The target was a type II toxin-antitoxin system mRNA interferase toxin of the RelE/StbE family, from the Patescibacteria group.

Target sequence: MHLRTLTVRLKMSSIKSKRIEFTNLFNKQRDSAPLDVKIAFRDALELFLEHPTHAALRNHTLAGKYAGVHSIDVTADWRALYRKESEQIIFVALGTHAELYG

Starting nanobody binder, numbered sequentially along the chain: EVQLVESGGGLVQPGGSLRLSCAASGRIDGIGYMGWYRQAPGKGRELVAGIRIRDGDTGYADSVKGRFTISRDNAKNTLYLQMNSLRPEDTAVYYCAFSTYRYYSGGILSFKYWGQGTLVTVSS

All structures and binding effects described here, however plausible, were computed rather than measured.

In the presence of Arg54Asn and Leu109Asn, predicted binding appeared diminished. In the binder's CDR2, Arg54 had formed a salt bridge with target Glu46, while Leu109 in CDR3 had grazed target Ile39, Ala40 and Asp43. Neither asparagine kept a steady contact, and their effects could not be separated. The starting design remained the running best.

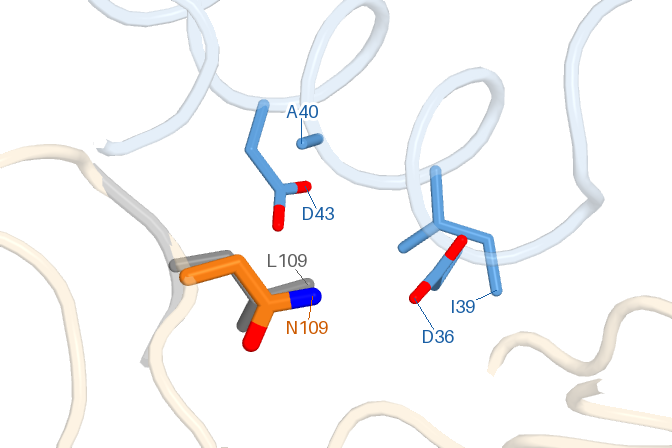
Leu109Asn near target Asp36, Ile39, Ala40 and Asp43, with the old side chain gray, the new one orange and target residues blue. The close-ups each come from a single predicted structure, whose polar contacts are dashed; the discussion ignores those that don't recur across predictions.

After Arg52Asn, the predicted affinity was far lower. Binder Arg52 had bridged target Asp43 and Glu46, despite lying near the like-charged target Arg42. The mutant could not be placed reliably, but a short, neutral asparagine presumably could not engage both acids.

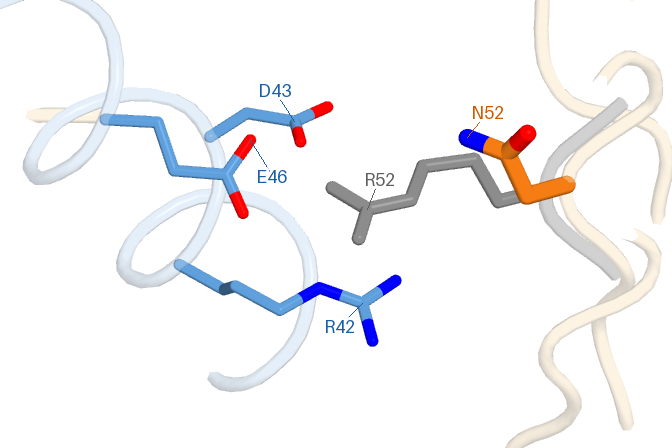
Arg52Asn laid onto the earlier pose, with target Arg42, Asp43 and Glu46.

Here Gly32Ala with Ile53Thr raised predicted binding, and both were carried forward. Neither position touched the target steadily, before or after. Elsewhere, binder Ser105 gained a hydrogen bond to target His54, and binder Ile108 came to rest against target Asp73. An indirect effect on loop shape seemed likely, though neither mutation could be credited alone.

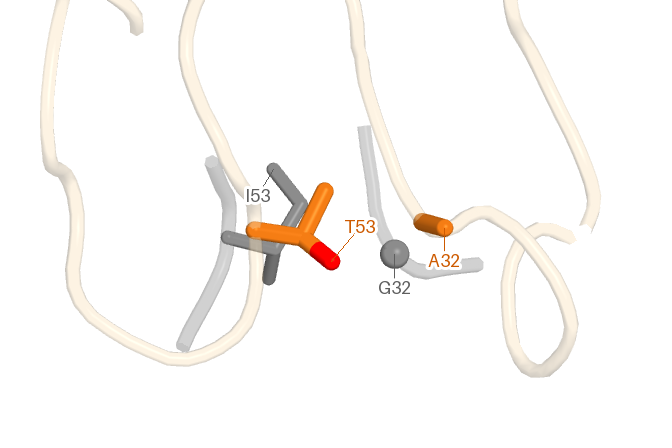
Gly32Ala and Ile53Thr, with no target residue near enough to draw.

Ile108Pro amounted to a predicted improvement and joined the running best. The isoleucine had lain against target Asp73, Val74 and Thr75, of which proline kept only Thr75. In a shifted pose, binder Arg102 gained contact with target Ala44 and a hydrogen bond to the target's Val74 backbone, although binder Tyr33 and Arg52 lost their polar bonds to target Asp43. Proline may have helped by stiffening CDR3.

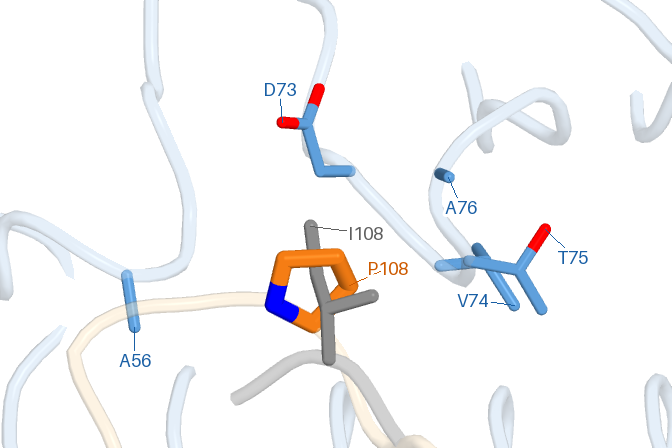
Ile108Pro beside target Ala56 and Asp73 to Ala76.

With Arg102Lys, modelled binding weakened sharply. The arginine had touched target Ala44, Leu47 and Ala56 and hydrogen-bonded to the target backbone at Asp73 and Val74. Lysine held none of these contacts despite its equal charge, suggesting that this pose needed arginine's reach and multiple hydrogen-bond donors.

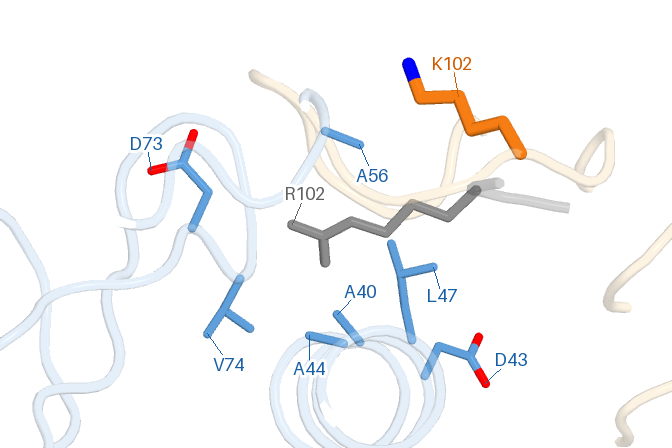
Arg102Lys with target residues including Ala44, Leu47, Ala56, Asp73 and Val74.

In the presence of Arg52Asp and Tyr103Asn, predicted binding appeared greatly diminished. Binder Arg52 had paired with target Glu46, and binder Tyr103 had leaned on target Leu47, His51 and His54. No dependable pose emerged. An aspartate facing Glu46 would plausibly be repelled, but losing the aromatic ring may also have mattered.

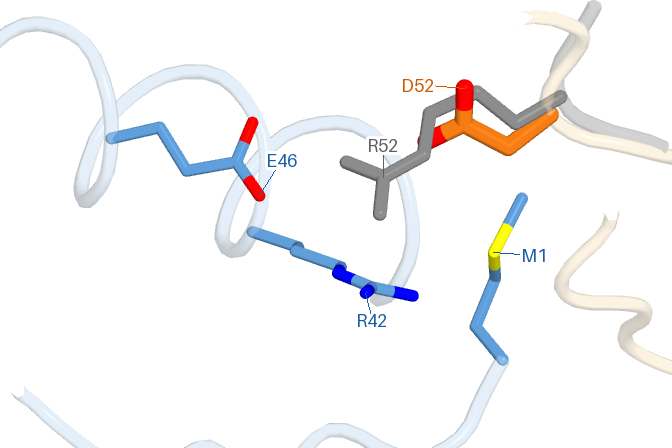
Arg52Asp laid onto the earlier pose, with target Met1, Arg42 and Glu46.

After Tyr101Ser and Pro108Ile, the computed affinity was much lower. Binder position 101 made no steady contact in either form. The restored isoleucine touched more of the target than proline had, including Asp43, Ala44, Ala56 and Leu57, but the pose moved and binder Arg102 lost its hold on target Ala44 and Val74. More contacts at one residue did not make a better design.

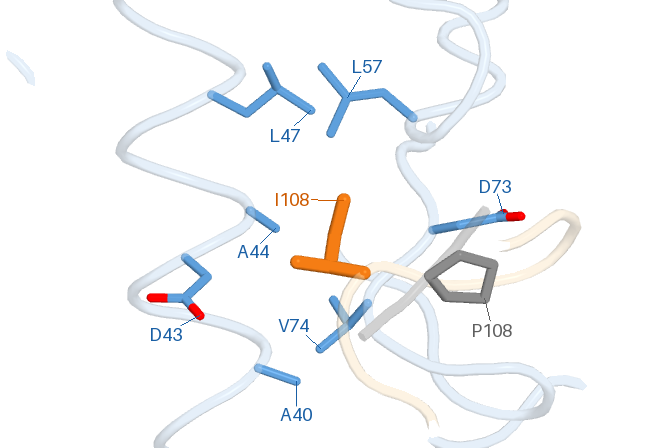
Pro108Ile among target residues including Asp43, Ala44, Leu57 and Val74.

Here Tyr33Leu with Pro108Ile lowered predicted binding steeply. Leucine kept the tyrosine's contact with target Ile39 but not with Asp43. Isoleucine again settled against target Asp43, Ala44 and Ala56, and binder Arg102 lost the same contacts as in the previous mutant. This fitted the earlier advantage of proline, leaving the cost of the leucine uncertain.

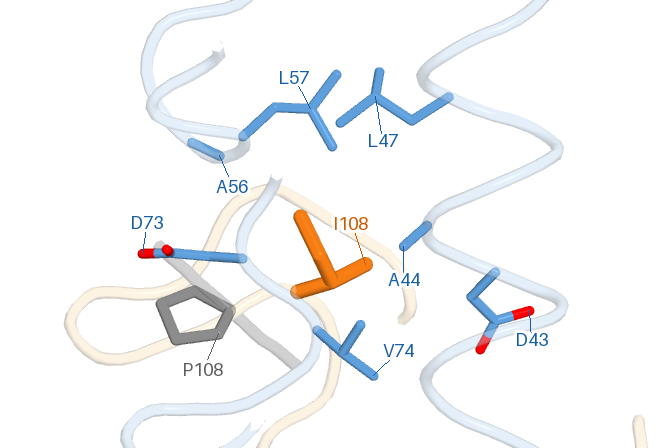
Pro108Ile near target residues including Asp43, Ala44 and Ala56.

Asp57Lys was predicted to be a large setback. Binder Asp57 had formed a salt bridge with target Arg42, whereas lysine put a positive charge beside it. The lysine did pair with target Glu46 in a shifted pose, but this apparently could not offset the repulsion and the loosening of binder Arg102.

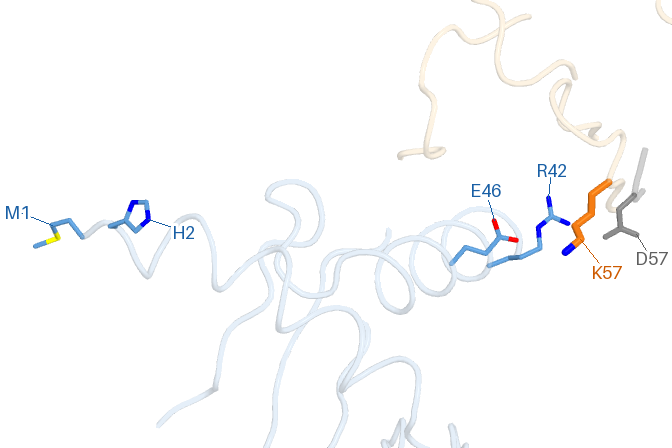
Asp57Lys with target Met1, His2, Arg42 and Glu46.

With Arg54Tyr and Tyr103Val, expected binding weakened greatly. The mutations removed the charge that had paired with target Glu46 and the ring that had covered target Leu47, His51 and His54. The mutant's placement was too uncertain to show which loss mattered more.

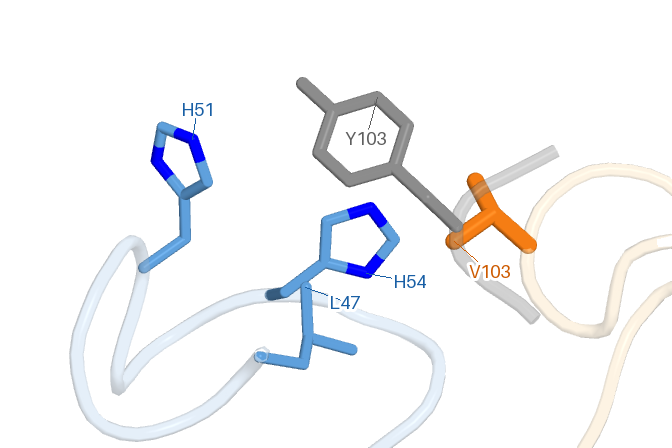
Tyr103Val beside target Leu47, His51 and His54.

In the presence of Leu109Ile, modelled binding appeared much diminished. Leucine had fitted against target Ile39, Ala40 and Asp43, while isoleucine reached only Ala40. Because the two are alike in size and hydrophobicity, shape was the probable cause, with branching next to the backbone fitting this helix surface less well.

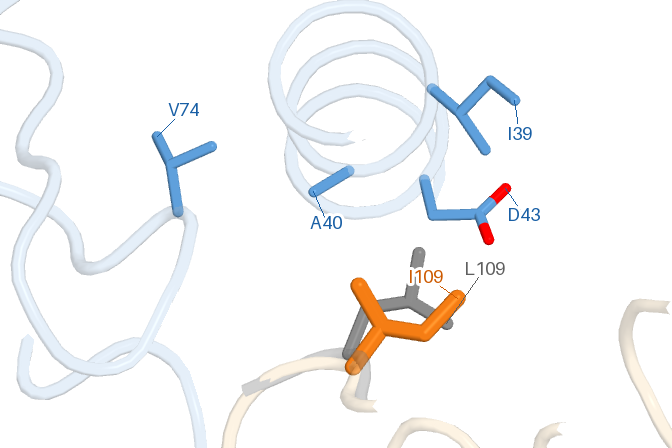
Leu109Ile with target Ile39, Ala40, Asp43 and Val74.

After Tyr104Thr, the predicted affinity was higher, and this mutant became the running best. The tyrosine had made no steady contact, and threonine only brushed target Ala55 and Ala56, but the pose changed. Binder Tyr33 and Arg52 regained their polar bonds to target Asp43, and binder Ser105 formed a backbone hydrogen bond with target Ala55. These gains apparently outweighed the lost contacts of binder Arg102 with target Ala44 and Val74, and of binder Pro108 with target Thr75.

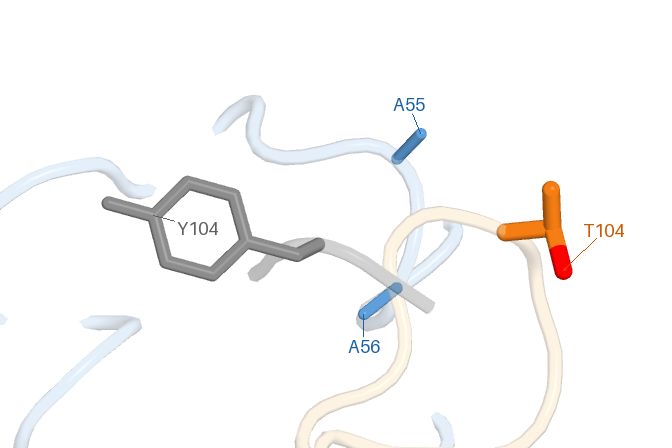
Tyr104Thr near target Ala55 and Ala56, with the old binder laid onto the new pose.

Here Gly107Ile lowered computed binding sharply. The glycine's backbone had hydrogen-bonded to that of target Ala56. Isoleucine made no lasting contact, and the neighbouring bond from binder Ser105 to target Ala55 also disappeared. A bulky side chain probably kept the two backbones from lying close together.

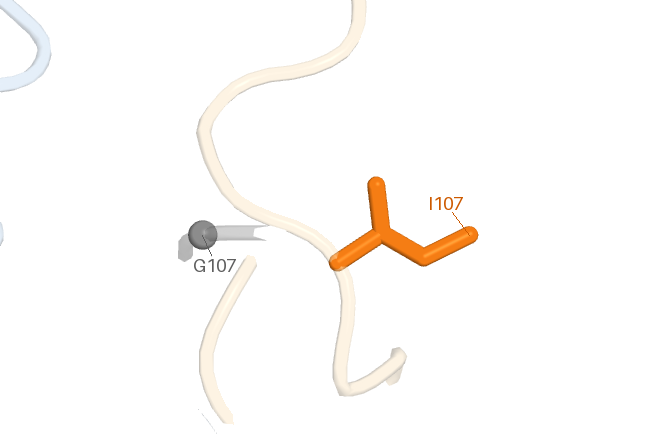
Gly107Ile, with the old binder laid onto the new pose and no target residue near enough to draw.

Tyr33Phe with Arg52Gly was a major predicted setback. Phenylalanine lay against target Leu35, Asp36 and Ile39 but lacked the tyrosine's hydrogen bond to Asp43, and glycine gave up the salt bridges to target Asp43 and Glu46. Binder Arg54 picked up Asp43 in the shifted pose, though close to the positive target Arg42. Either mutation could have driven the decline.

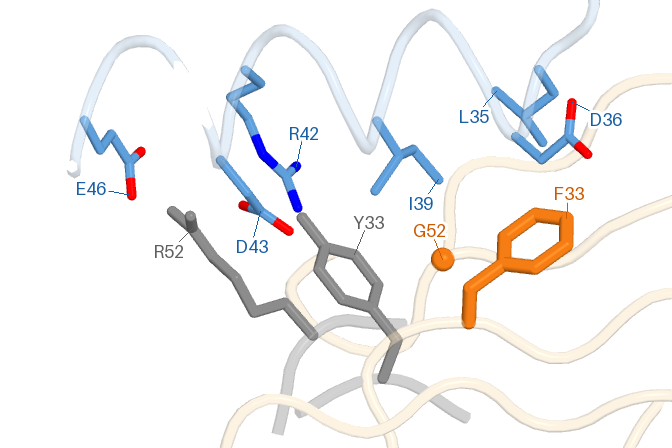
Tyr33Phe and Arg52Gly with target Leu35, Asp36, Ile39, Arg42, Asp43 and Glu46.

With Gly106Pro, predicted binding weakened severely. The glycine's backbone had hydrogen-bonded to target Ala56, Ala76 and Asp73, whereas proline merely skimmed Ala56. Binder Ser105 and Gly107 lost their backbone bonds too. Proline has no amide hydrogen and few available conformations, which likely made it unsuitable here despite its benefit two residues along.

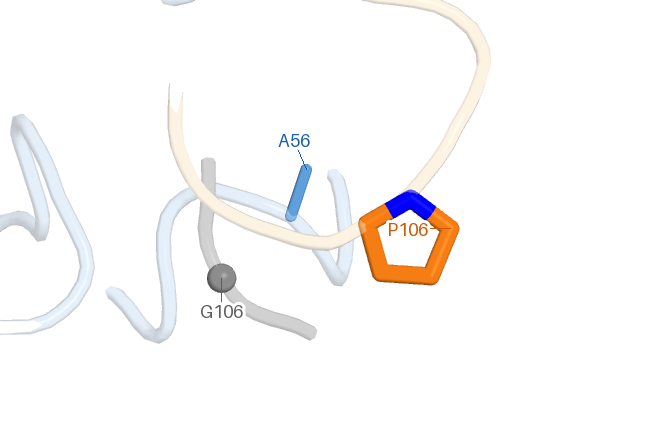
Gly106Pro near target Ala56, with the old binder laid onto the new pose.

In the presence of Arg54Phe, computed binding appeared far weaker. The salt bridge to target Glu46 vanished, phenylalanine found no stable partner, and binder Arg52 lost target Asp43 as the pose moved. This single mutation supported what the two double mutants at this position had suggested, that the arginine's charge pairing mattered.

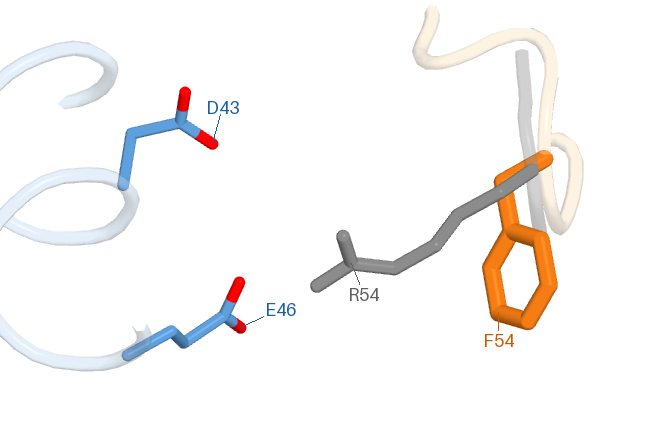
Arg54Phe beside target Asp43 and Glu46.

After Gly50Ile and Gly59Tyr, the expected affinity was much lower. Both glycines had lightly touched target Leu35. The isoleucine now grazed target Ile39, and the tyrosine lay against target Ile39 and Arg42, hydrogen-bonding to the latter. However, binder framework residues Tyr37 and Leu47 lost their contacts with target Asp36, suggesting that the added bulk displaced the framework.

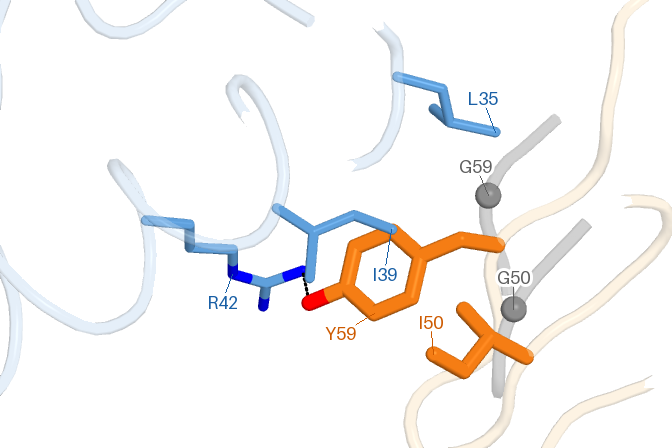
Gly50Ile and Gly59Tyr with target Leu35, Ile39 and Arg42.

Here Tyr33Phe alone lowered predicted binding greatly. The ring still met target Ile39 but lost both its packing and its hydrogen bond with target Asp43. Binder Ser105 and Phe111 also let go of target Ala55 and Ile39, respectively. Since only a hydroxyl had been removed, that group seemed important in this pose.

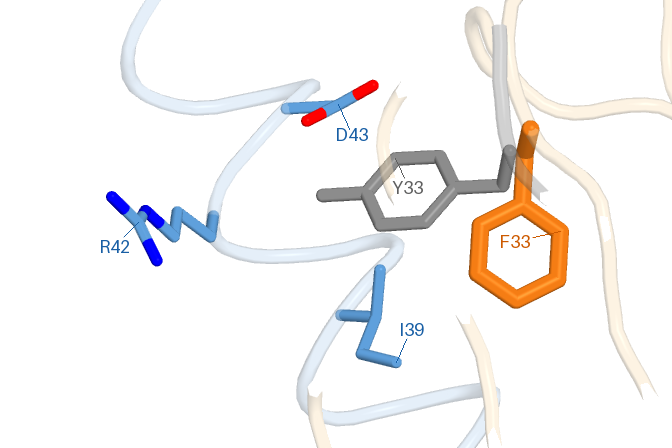
Tyr33Phe beside target Ile39, Arg42 and Asp43.

With Gly107Leu, modelled binding weakened drastically. The backbone hydrogen bond to target Ala56 gave way to a glancing contact, and binder Ser105 lost target Ala55 and Arg58. Leucine and isoleucine both fared badly here, pointing to bulk or the loss of glycine's flexibility rather than to the position of the branch.

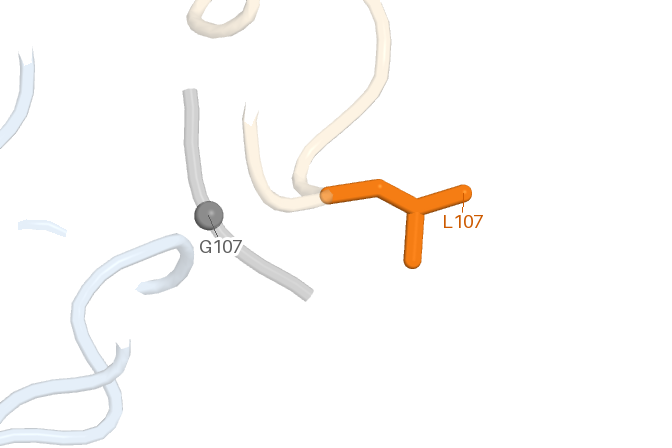
Gly107Leu, with the old binder laid onto the new pose and no target residue within drawing range.

The best design overall carried Gly32Ala, Ile53Thr, Tyr104Thr and Ile108Pro. It was predicted to bind far better than the start, with a confidently modelled interface.

Final sequence: EVQLVESGGGLVQPGGSLRLSCAASGRIDGIAYMGWYRQAPGKGRELVAGIRTRDGDTGYADSVKGRFTISRDNAKNTLYLQMNSLRPEDTAVYYCAFSTYRYTSGGPLSFKYWGQGTLVTVSS

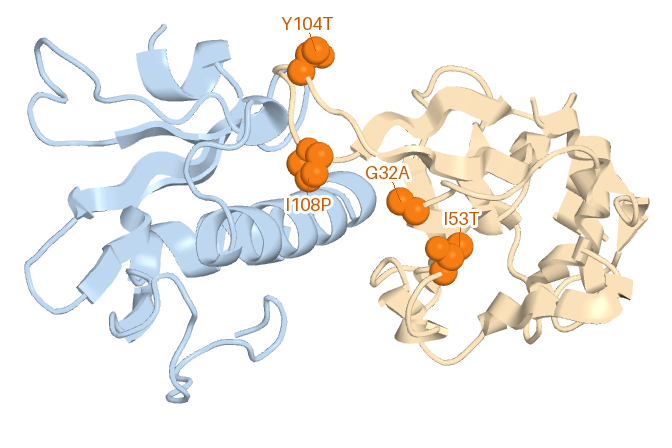
The final complex, with the target pale blue, the binder pale orange and side chains that differ from the start as orange spheres.

The predictions favored a binder that matched the mixed charges of the target's helix, with Arg52 facing target Asp43 and Glu46, Arg54 facing target Glu46, and Asp55 and Asp57 facing target Arg42. They also favored a tyrosine at binder position 33, its ring on target Ile39 and its hydroxyl at Asp43. Binder Leu109 and Phe111 supplied hydrophobic packing around target Ile39, while binder Tyr37 and Leu47 together covered target Leu35 and Asp36.

In CDR3, the preferred arrangement was threonine at 104 and proline at 108, flanking the small Ser105, Gly106 and Gly107, whose backbones bonded to target Ala55, Ala56, Asp73 and Ala76. The gains seemed to come from positioning this loop more than from adding side-chain contacts. The predictions disfavored removing or reversing the paired CDR2 charges, dropping the Tyr33 hydroxyl, reshaping Leu109, and replacing the binder's interface glycines with bulky or rigid residues.